Engineer: The target is a plasmid stabilization protein from unclassified Planctomycetota, possibly a single domain of it, and the binder is a 92-residue minibinder.

Target: MTFYKIVIKPGAERDLKGIDMAVLPRIAGAIDGLASNPRSTNTQKIKGSAEDYRLRVGSYRILYKIYEKEKVVDVFAIKHRREAYR

Starting design: MKYEIEKLTAFRVESDGKEYYLFILFLYKETDNGKQYYAFLVEFSADGKFEIINVGKKDANGDEVKFSPDDVTPEEKELAKEFAELALKKLQ

Co-folded model of the target and the binder:
């Protein structure tokens, strides 16, 4: 079994600090799950990018990159669905 | 009455070549009306400074209760720090 190291980038950290604490458990669990399965059925590769992925969690989207050689998942943003259309 | 860990999540944060940890700590305690649930968002800075960034609280019915970092007791703060330190050792 391959585990990936999860790294939170400054943008995602800022986003986490602003998330409603009622939603935070679900978001945290989803991020943690990326360590063992960064390409689940709820994951979508972002068009026009070789490394960018999006994981849907309710009304939120977790945006991340997979660095396969290094076994690292860089979480760079956590956005509410409405913010993502811009 | 004492606090029990429901879940602890730790994330490595990288910024400007510095590494530090963000801990998300989910606790509960038993009360006469059932369990009360707490969430703490906690950060250890690169210089070893411990900080509670945000908090949340739910009563036994699952309803949000007004709760801010200023409402955290010294006991709760020390408990959050202890759990975060233990998690940090496992990450290193």
């Amino acid at each position: 079994m391959t585990f990936y190291k999860i790294v939170i980038k400054p943008g995602a950290e800022r986003d986490l600090k602003g998330i409603d604490m009622a939603v935070l458990p679900r978001i945290a669990g989803a991020i943690d799950g990326l360590a063992s399965n960064p390409r689940s059925t709820n994951t979508q590769k972002i068009k026009g990018s070789a490394e960018d992925y999006r994981l849907r969690v309710g009304s939120y989207r977790i945006l991340y990159k997979i660095y396969e050689k290094e076994k690292v998942v860089d979480v760079f943003a956590i956005k509410h669905r409405r913010e993502a259309y811009r | 009455m004492k606090y029990e860990i429901e879940k602890l999540t730790a994330f490595r944060v990288e910024s400007d070549g510095k590494e530090y940890y963000l801990f998300i700590l989910f606790l509960y305690k038993e009360t006469d009306n059932g369990k009360q649930y707490y969430a703490f968002l906690v950060e250890f800075s690169a210089d070893g400074k411990f900080e509670i960034i945000n908090v949340g609280k739910k009563d036994a019915n699952g309803d949000e209760v007004k709760f801010s970092p200023d409402d955290v007791t010294p006991e709760e703060k020390e408990l959050a720090k202890e759990f975060a330190e233990l998690a940090l050792k496992k990450l290193q």

How does it sit?

Analyst: All structures and outcomes here come from prediction, with no affinity ever measured. The binder lays a sheet against the target's helical surface, and its Arg12 and Glu14 form backbone hydrogen bonds with target Ile8, on a strand. Binder Phe11 rests on target Ile8, Ala28 and Ile31, while binder Glu14 and Glu43 form salt bridges with target Lys9 and Lys17, respectively.

Engineer: What does Glu43Arg do to the binder? Besides bridging to target Lys17, Glu43 sits near the like-charged Glu13.

Analyst: Predicted affinity is essentially unchanged, so the starting design remains the current lead. Arg43 bridges to target Glu13 instead, probably trading one favorable pairing for another.

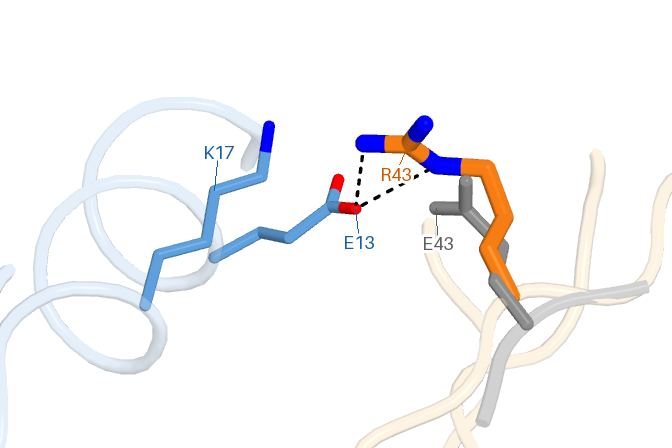
Glu43Arg beside target Glu13 and Lys17, with the old side chain gray, the new one orange and target residues blue. The close-ups each come from a single predicted structure, whose polar contacts are dashed; a bond that most other predictions lack is treated as absent in the text.

Engineer: And Phe11Val/Ile24Met/Lys58Tyr? Phe11 lies on its hydrophobic patch, Ile24 meets target Leu24, and Lys58 grazes target Ala22.

Analyst: Computed binding goes down, and the mutant has no reliable placement. Valine may cover the patch poorly, though any of these replacements could contribute.

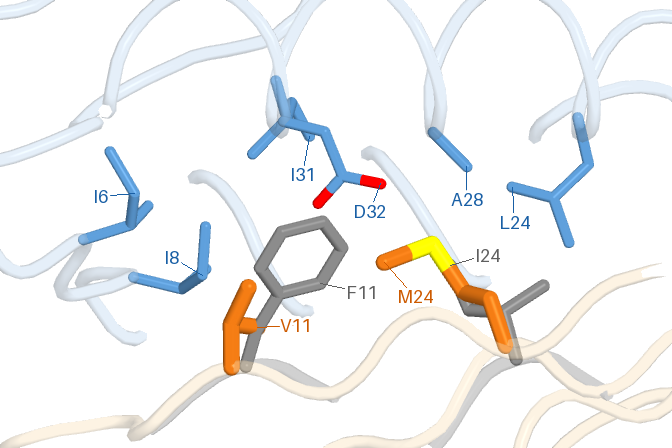
Phe11Val and Ile24Met near target Ile8, Leu24, Ala28 and Ile31.

Engineer: How about Val13His/Ala39Lys/Leu41Gln? Val13 touches target Ile8 and Glu13, Ala39 just reaches Met21, and Leu41 leans on Lys17.

Analyst: The predicted effect is strongly negative, leaving the binder's position uncertain. Each replacement turns a nonpolar side chain polar or charged, which plausibly spoils the packing.

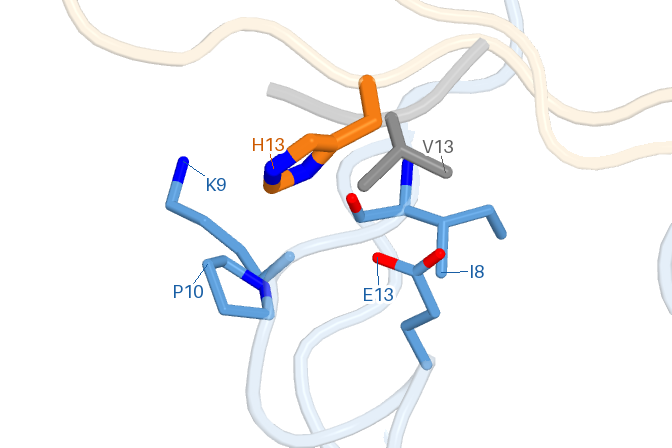
Val13His with target Ile8, Lys9, Pro10 and Glu13.

Engineer: Take Phe11Val/Tyr20Lys/Glu64Ile. Besides Phe11 on its patch, Tyr20 rests against and hydrogen-bonds to target Glu13, and Glu64 lies near the like-charged Asp20.

Analyst: Predicted affinity is much lower, with no dependable arrangement to inspect. Losing the ring at position 11 is again a suspect, but it is not isolated.

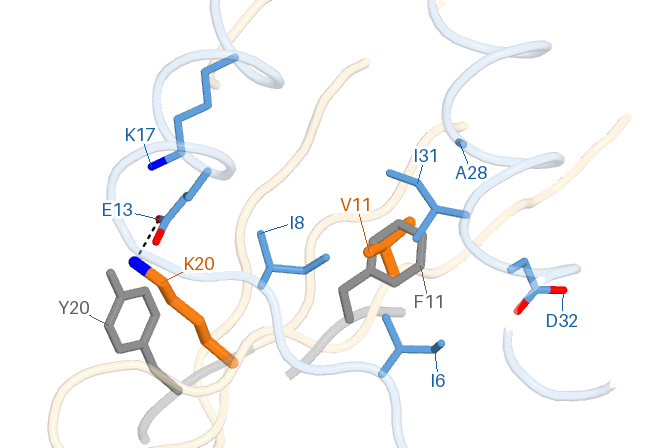
Phe11Val and Tyr20Lys near target Ile8, Glu13, Ala28 and Ile31.

Engineer: Glu43Ala/Glu64Gly removes the acids near target Glu13 and Asp20, including the one paired with Lys17. What happens?

Analyst: Computed binding drops sharply, and no convincing complex emerges. Unlike arginine, alanine offers no substitute salt bridge, and glycine may loosen the binder's loop.

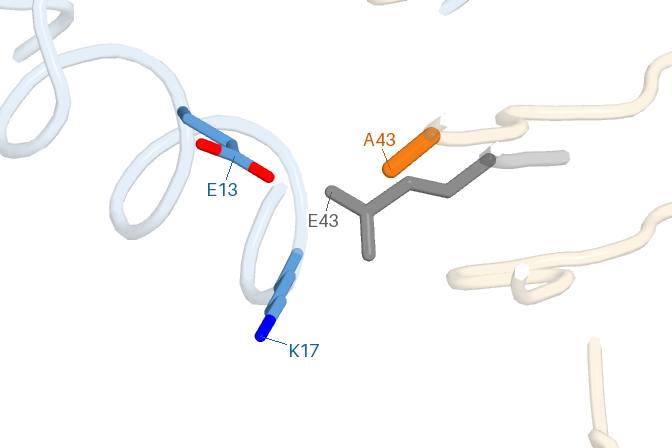
Glu43Ala beside target Glu13 and Lys17.

Engineer: What of Phe11Leu/Leu41Trp/Glu64Asp, at the positions facing the target's Ile8 patch, Lys17 and Asp20?

Analyst: It is predicted to weaken binding, and the docking is unresolved. Leucine may fit the patch less well, or tryptophan may crowd position 41.

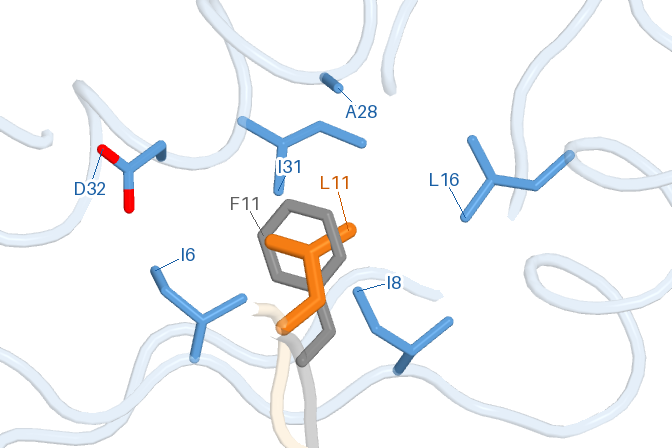
Phe11Leu among target Ile8, Leu16, Ala28 and Ile31.

Engineer: Consider Arg12Lys/Phe26Ile/Glu64Asp. Arg12 lies against the like-charged target Lys5, Phe26 covers Pro25, and Glu64 neighbors Asp20.

Analyst: Computed binding holds about level, and the current lead stays. Lys12 leaves target Lys5 but keeps the backbone bond to Ile8, Ile26 still meets Pro25, and Asp64 remains near Asp20. The chemistry changes little, which may explain the tolerance.

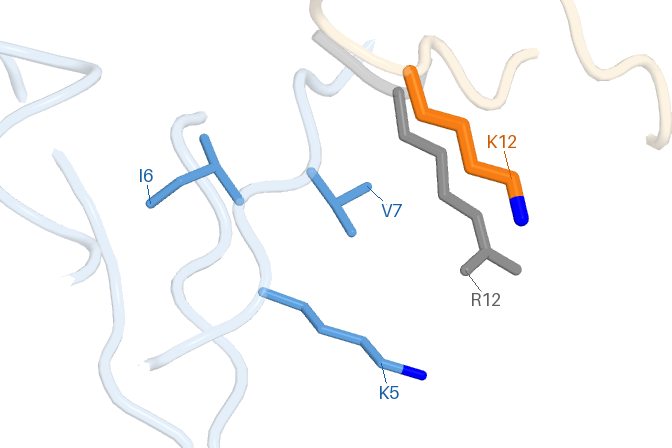
Arg12Lys beside target Lys5, Ile6 and Val7.

Engineer: And Phe11Tyr/Leu22Trp/Glu64Ser? Phe11 occupies the patch, Leu22 brushes target Glu13 and Leu16, and Glu64 is by Asp20.

Analyst: Predicted affinity is lower, without a trustworthy binding geometry. The added hydroxyl or the bulky tryptophan could be hard to accommodate.

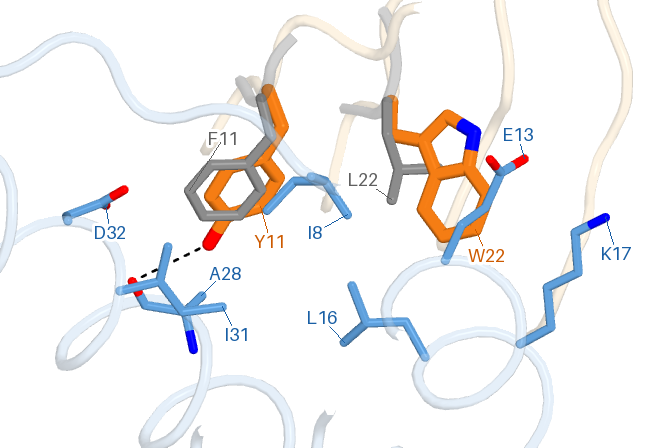
Phe11Tyr and Leu22Trp near target Ile8, Glu13, Leu16 and Ile31.

Engineer: What about Phe11Ser/Lys58Leu, changing the ring on target Ile8, Ala28 and Ile31 and the lysine skimming Ala22?

Analyst: Computed binding falls steeply, and the mutant finds no clear seat. Small, polar serine would leave the patch uncovered, the likelier cause of the two.

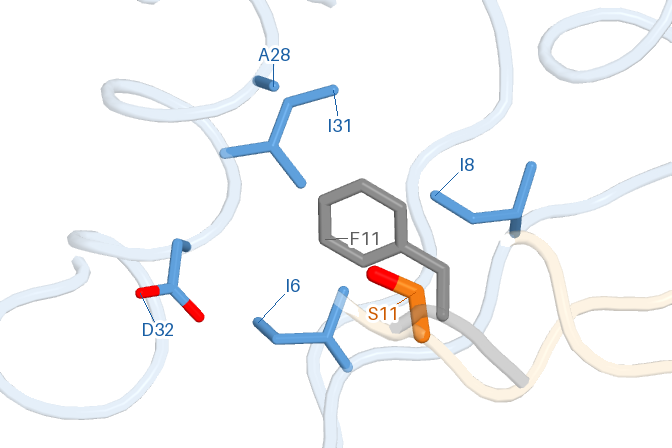
Phe11Ser laid onto the earlier design's pose, with target Ile8, Ala28 and Ile31.

Engineer: How does Lys7Gln fare? Lys7 makes only glancing contact with target Pro25 and Gly29.

Analyst: Predicted affinity is higher, making this the current lead. Gln7 hydrogen-bonds to the backbone of target Pro25. Binder Phe11, Ile24 and Leu41 also gain contact with target Asp32, Ala28 and Met21, respectively, so the neutral amide may help the sheet settle against the helix.

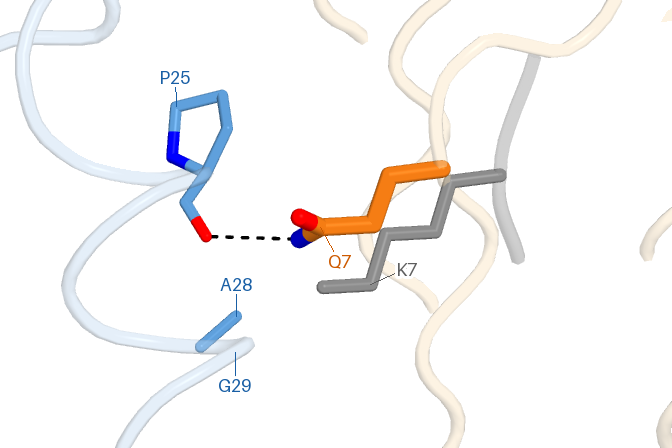
Lys7Gln near target Pro25, Ala28 and Gly29.

Engineer: Building on that, Val13Ile/Ala39Thr/Ile53Tyr? Val13 touches target Ile8 and Glu13, Ala39 hardly reaches Met21 and Pro25, and Ile53 rests on Lys17.

Analyst: The predicted effect is positive, and all three join the current lead. Ile13 keeps target Ile8, Thr39 now sits against Met21 and Pro25, and Tyr53 stays on Lys17. Binder Leu22 gains target Leu16, although Phe11 loses Asp32 and Arg12 loses its backbone bond. Somewhat larger side chains may fill gaps, but none can be credited individually.

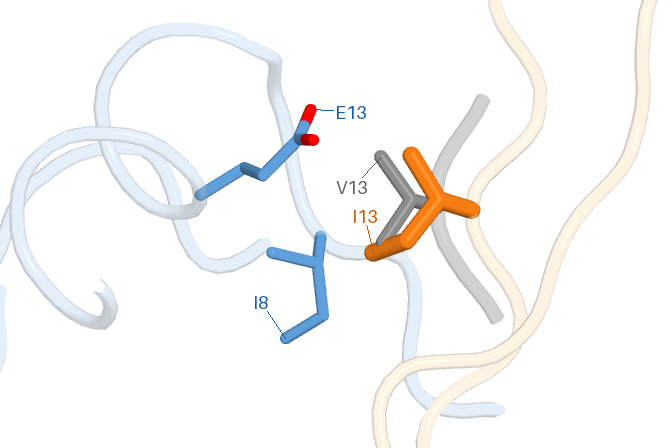
Val13Ile beside target Ile8 and Glu13.

Engineer: What does Phe11Trp do alone, where phenylalanine contacts target Ile8, Ala28 and Ile31?

Analyst: Predicted affinity is far lower. Trp11 additionally reaches target Ile6 and Leu16 and hydrogen-bonds to Asp32, but binder Leu22 loses target Leu16, and binder Leu41 loses Met21. The larger ring may gain its contacts by prying neighbors away.

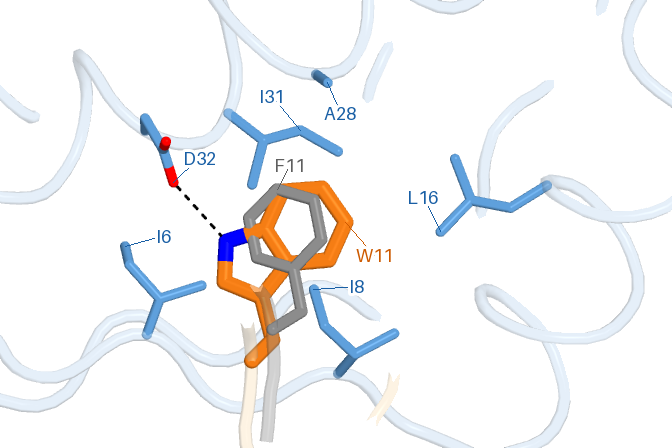
Phe11Trp among target Ile6, Ile8, Leu16, Ala28, Ile31 and Asp32.

Engineer: And Tyr20Gln/Phe26Leu? Tyr20 has its hydrogen bond with target Glu13, and Phe26 lies on Pro25.

Analyst: Computed binding goes up substantially, and this becomes the current lead. Gln20 has no lasting target contact, while Leu26 keeps Pro25. Binder Arg12 recovers its backbone bond, Phe11 regains target Asp32, and Glu14 meets target Val7. Smaller side chains may let the strands pair better, though the two contributions cannot be separated.

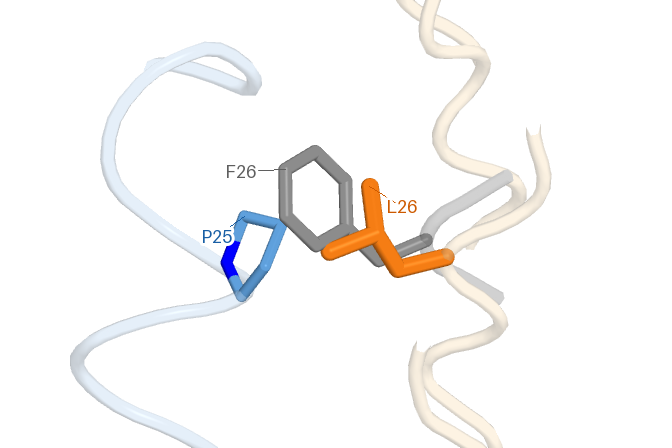
Phe26Leu against target Pro25.

Engineer: What about Phe11Arg, with the ring now touching target Ile8, Ala28, Ile31 and Asp32?

Analyst: It is predicted to weaken binding severely, and no credible placement remains. Even with target Asp32 nearby, a charged group probably suits this mostly nonpolar patch poorly.

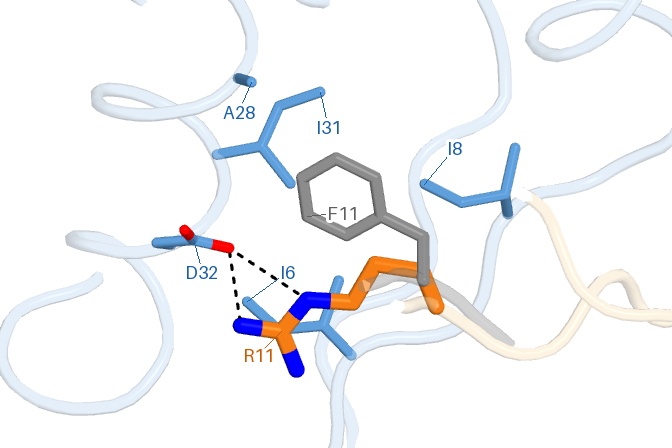
Phe11Arg near target Ile8, Ala28, Ile31 and Asp32.

Engineer: How does Phe11Trp fare on this current lead, starting from those same contacts?

Analyst: Computed binding goes down. Trp11 again adds target Ile6, Leu16 and the Asp32 hydrogen bond, while binder Glu14 loses target Val7 and binder Ile24 loses Pro25. As before, the extra bulk seems to cost packing elsewhere.

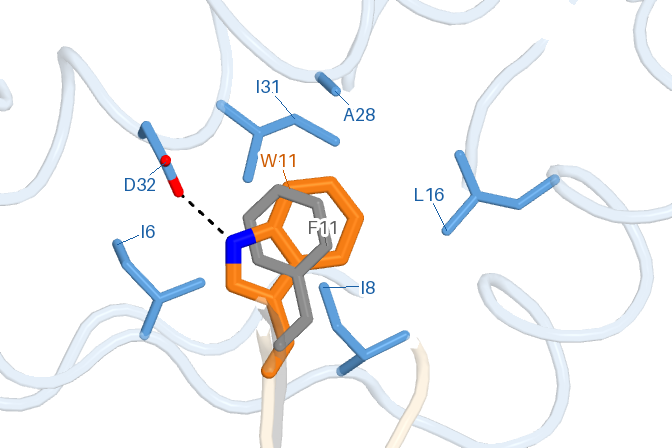
Phe11Trp with target Ile6, Ile8, Leu16, Ala28, Ile31 and Asp32.

Engineer: Take Gln7Thr/Phe11Met/Glu43Arg. Gln7 bonds to the backbone of target Pro25, Phe11 covers the patch, and Glu43 pairs with Lys17.

Analyst: The predicted effect is heavily negative. Thr7 has no stable contact, Met11 keeps only target Ile8 and Ile31, and Arg43 switches to Glu13. Binder Tyr53 also gains target Glu13, but Leu22, Ile24 and Leu41 each lose packing. Since Glu43Arg alone was neutral earlier, the other replacements are likelier causes.

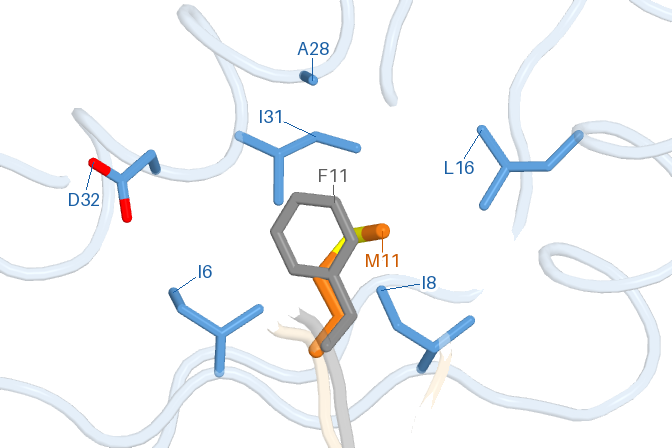
Phe11Met near target Ile8, Ala28, Ile31 and Asp32.

Engineer: And Thr9Ser? Thr9 sits against target Ala28 and Asp32.

Analyst: Predicted affinity is lower. Ser9 keeps target Ala28 and hydrogen-bonds to Asp32, yet binder Glu14 loses target Val7 and binder Ile24 loses Pro25. Threonine's methyl group and branching may support the strand's fit more than the new bond does.

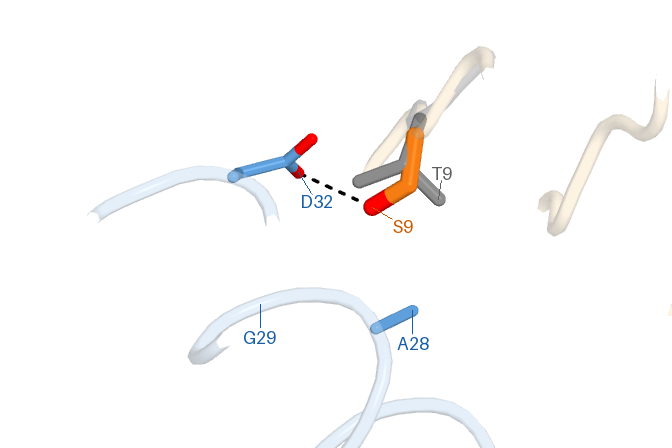
Thr9Ser beside target Ala28, Gly29 and Asp32.

Engineer: What of Leu41His, where leucine touches target Lys17, Met21 and Leu24?

Analyst: This is predicted to weaken binding. His41 keeps those neighbors, but binder Ile13, Glu14 and Glu43 lose packing on target Ile8, Val7 and Lys17, respectively. A flat, polar ring probably fits this largely nonpolar spot less well.

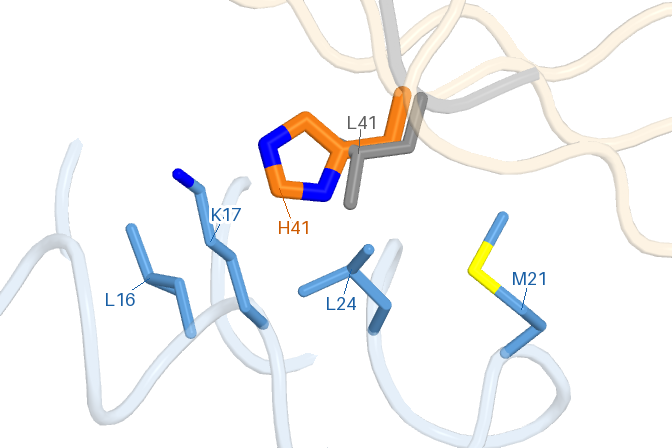
Leu41His among target Leu16, Lys17, Met21 and Leu24.

Engineer: Which design comes out best overall?

Analyst: The one carrying Lys7Gln/Val13Ile/Tyr20Gln/Phe26Leu/Ala39Thr/Ile53Tyr. Its predicted affinity is far higher than the starting design's, and its modelled interface is confident.

Final design: MKYEIEQLTAFRIESDGKEQYLFILLLYKETDNGKQYYTFLVEFSADGKFEIYNVGKKDANGDEVKFSPDDVTPEEKELAKEFAELALKKLQ

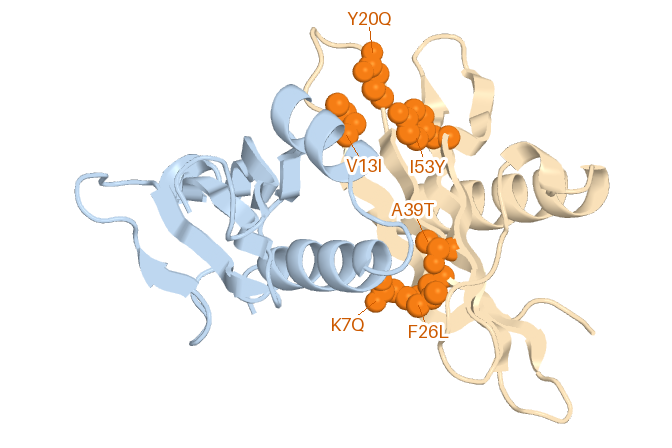
The final complex, with the target pale blue, the binder pale orange and side chains that differ from the start as orange spheres.

Engineer: So what does this target want from a binder?

Analyst: The predictions favor a sheet that pairs with the backbone at target Ile8, through binder Arg12 and Glu14, and places phenylalanine at position 11, against target Ile8, Ala28 and Ile31. Every mutant altering that ring has lower predicted affinity, though only tryptophan and arginine appear alone. Nearby, the binder does best with glutamine at 7, bonding to the backbone of target Pro25, and threonine at 9.

Across the target's Leu16, Met21, Leu24 and Pro25, the predictions favor medium-sized side chains: binder Leu22, Ile24, Leu26, Thr39 and Leu41. Binder Ile13 on target Ile8 and Tyr53 on target Lys17 round out the packing, although they, Thr39 and Leu26 are supported only in combinations. The salt bridge from binder Glu14 to target Lys9 persists, and position 43 accepts either glutamate for target Lys17 or, in the starting design, arginine for Glu13.

The predictions argue against extra bulk or charge at 11, polar groups at 41, and gaining a hydrogen bond to target Asp32 at the expense of the surrounding fit.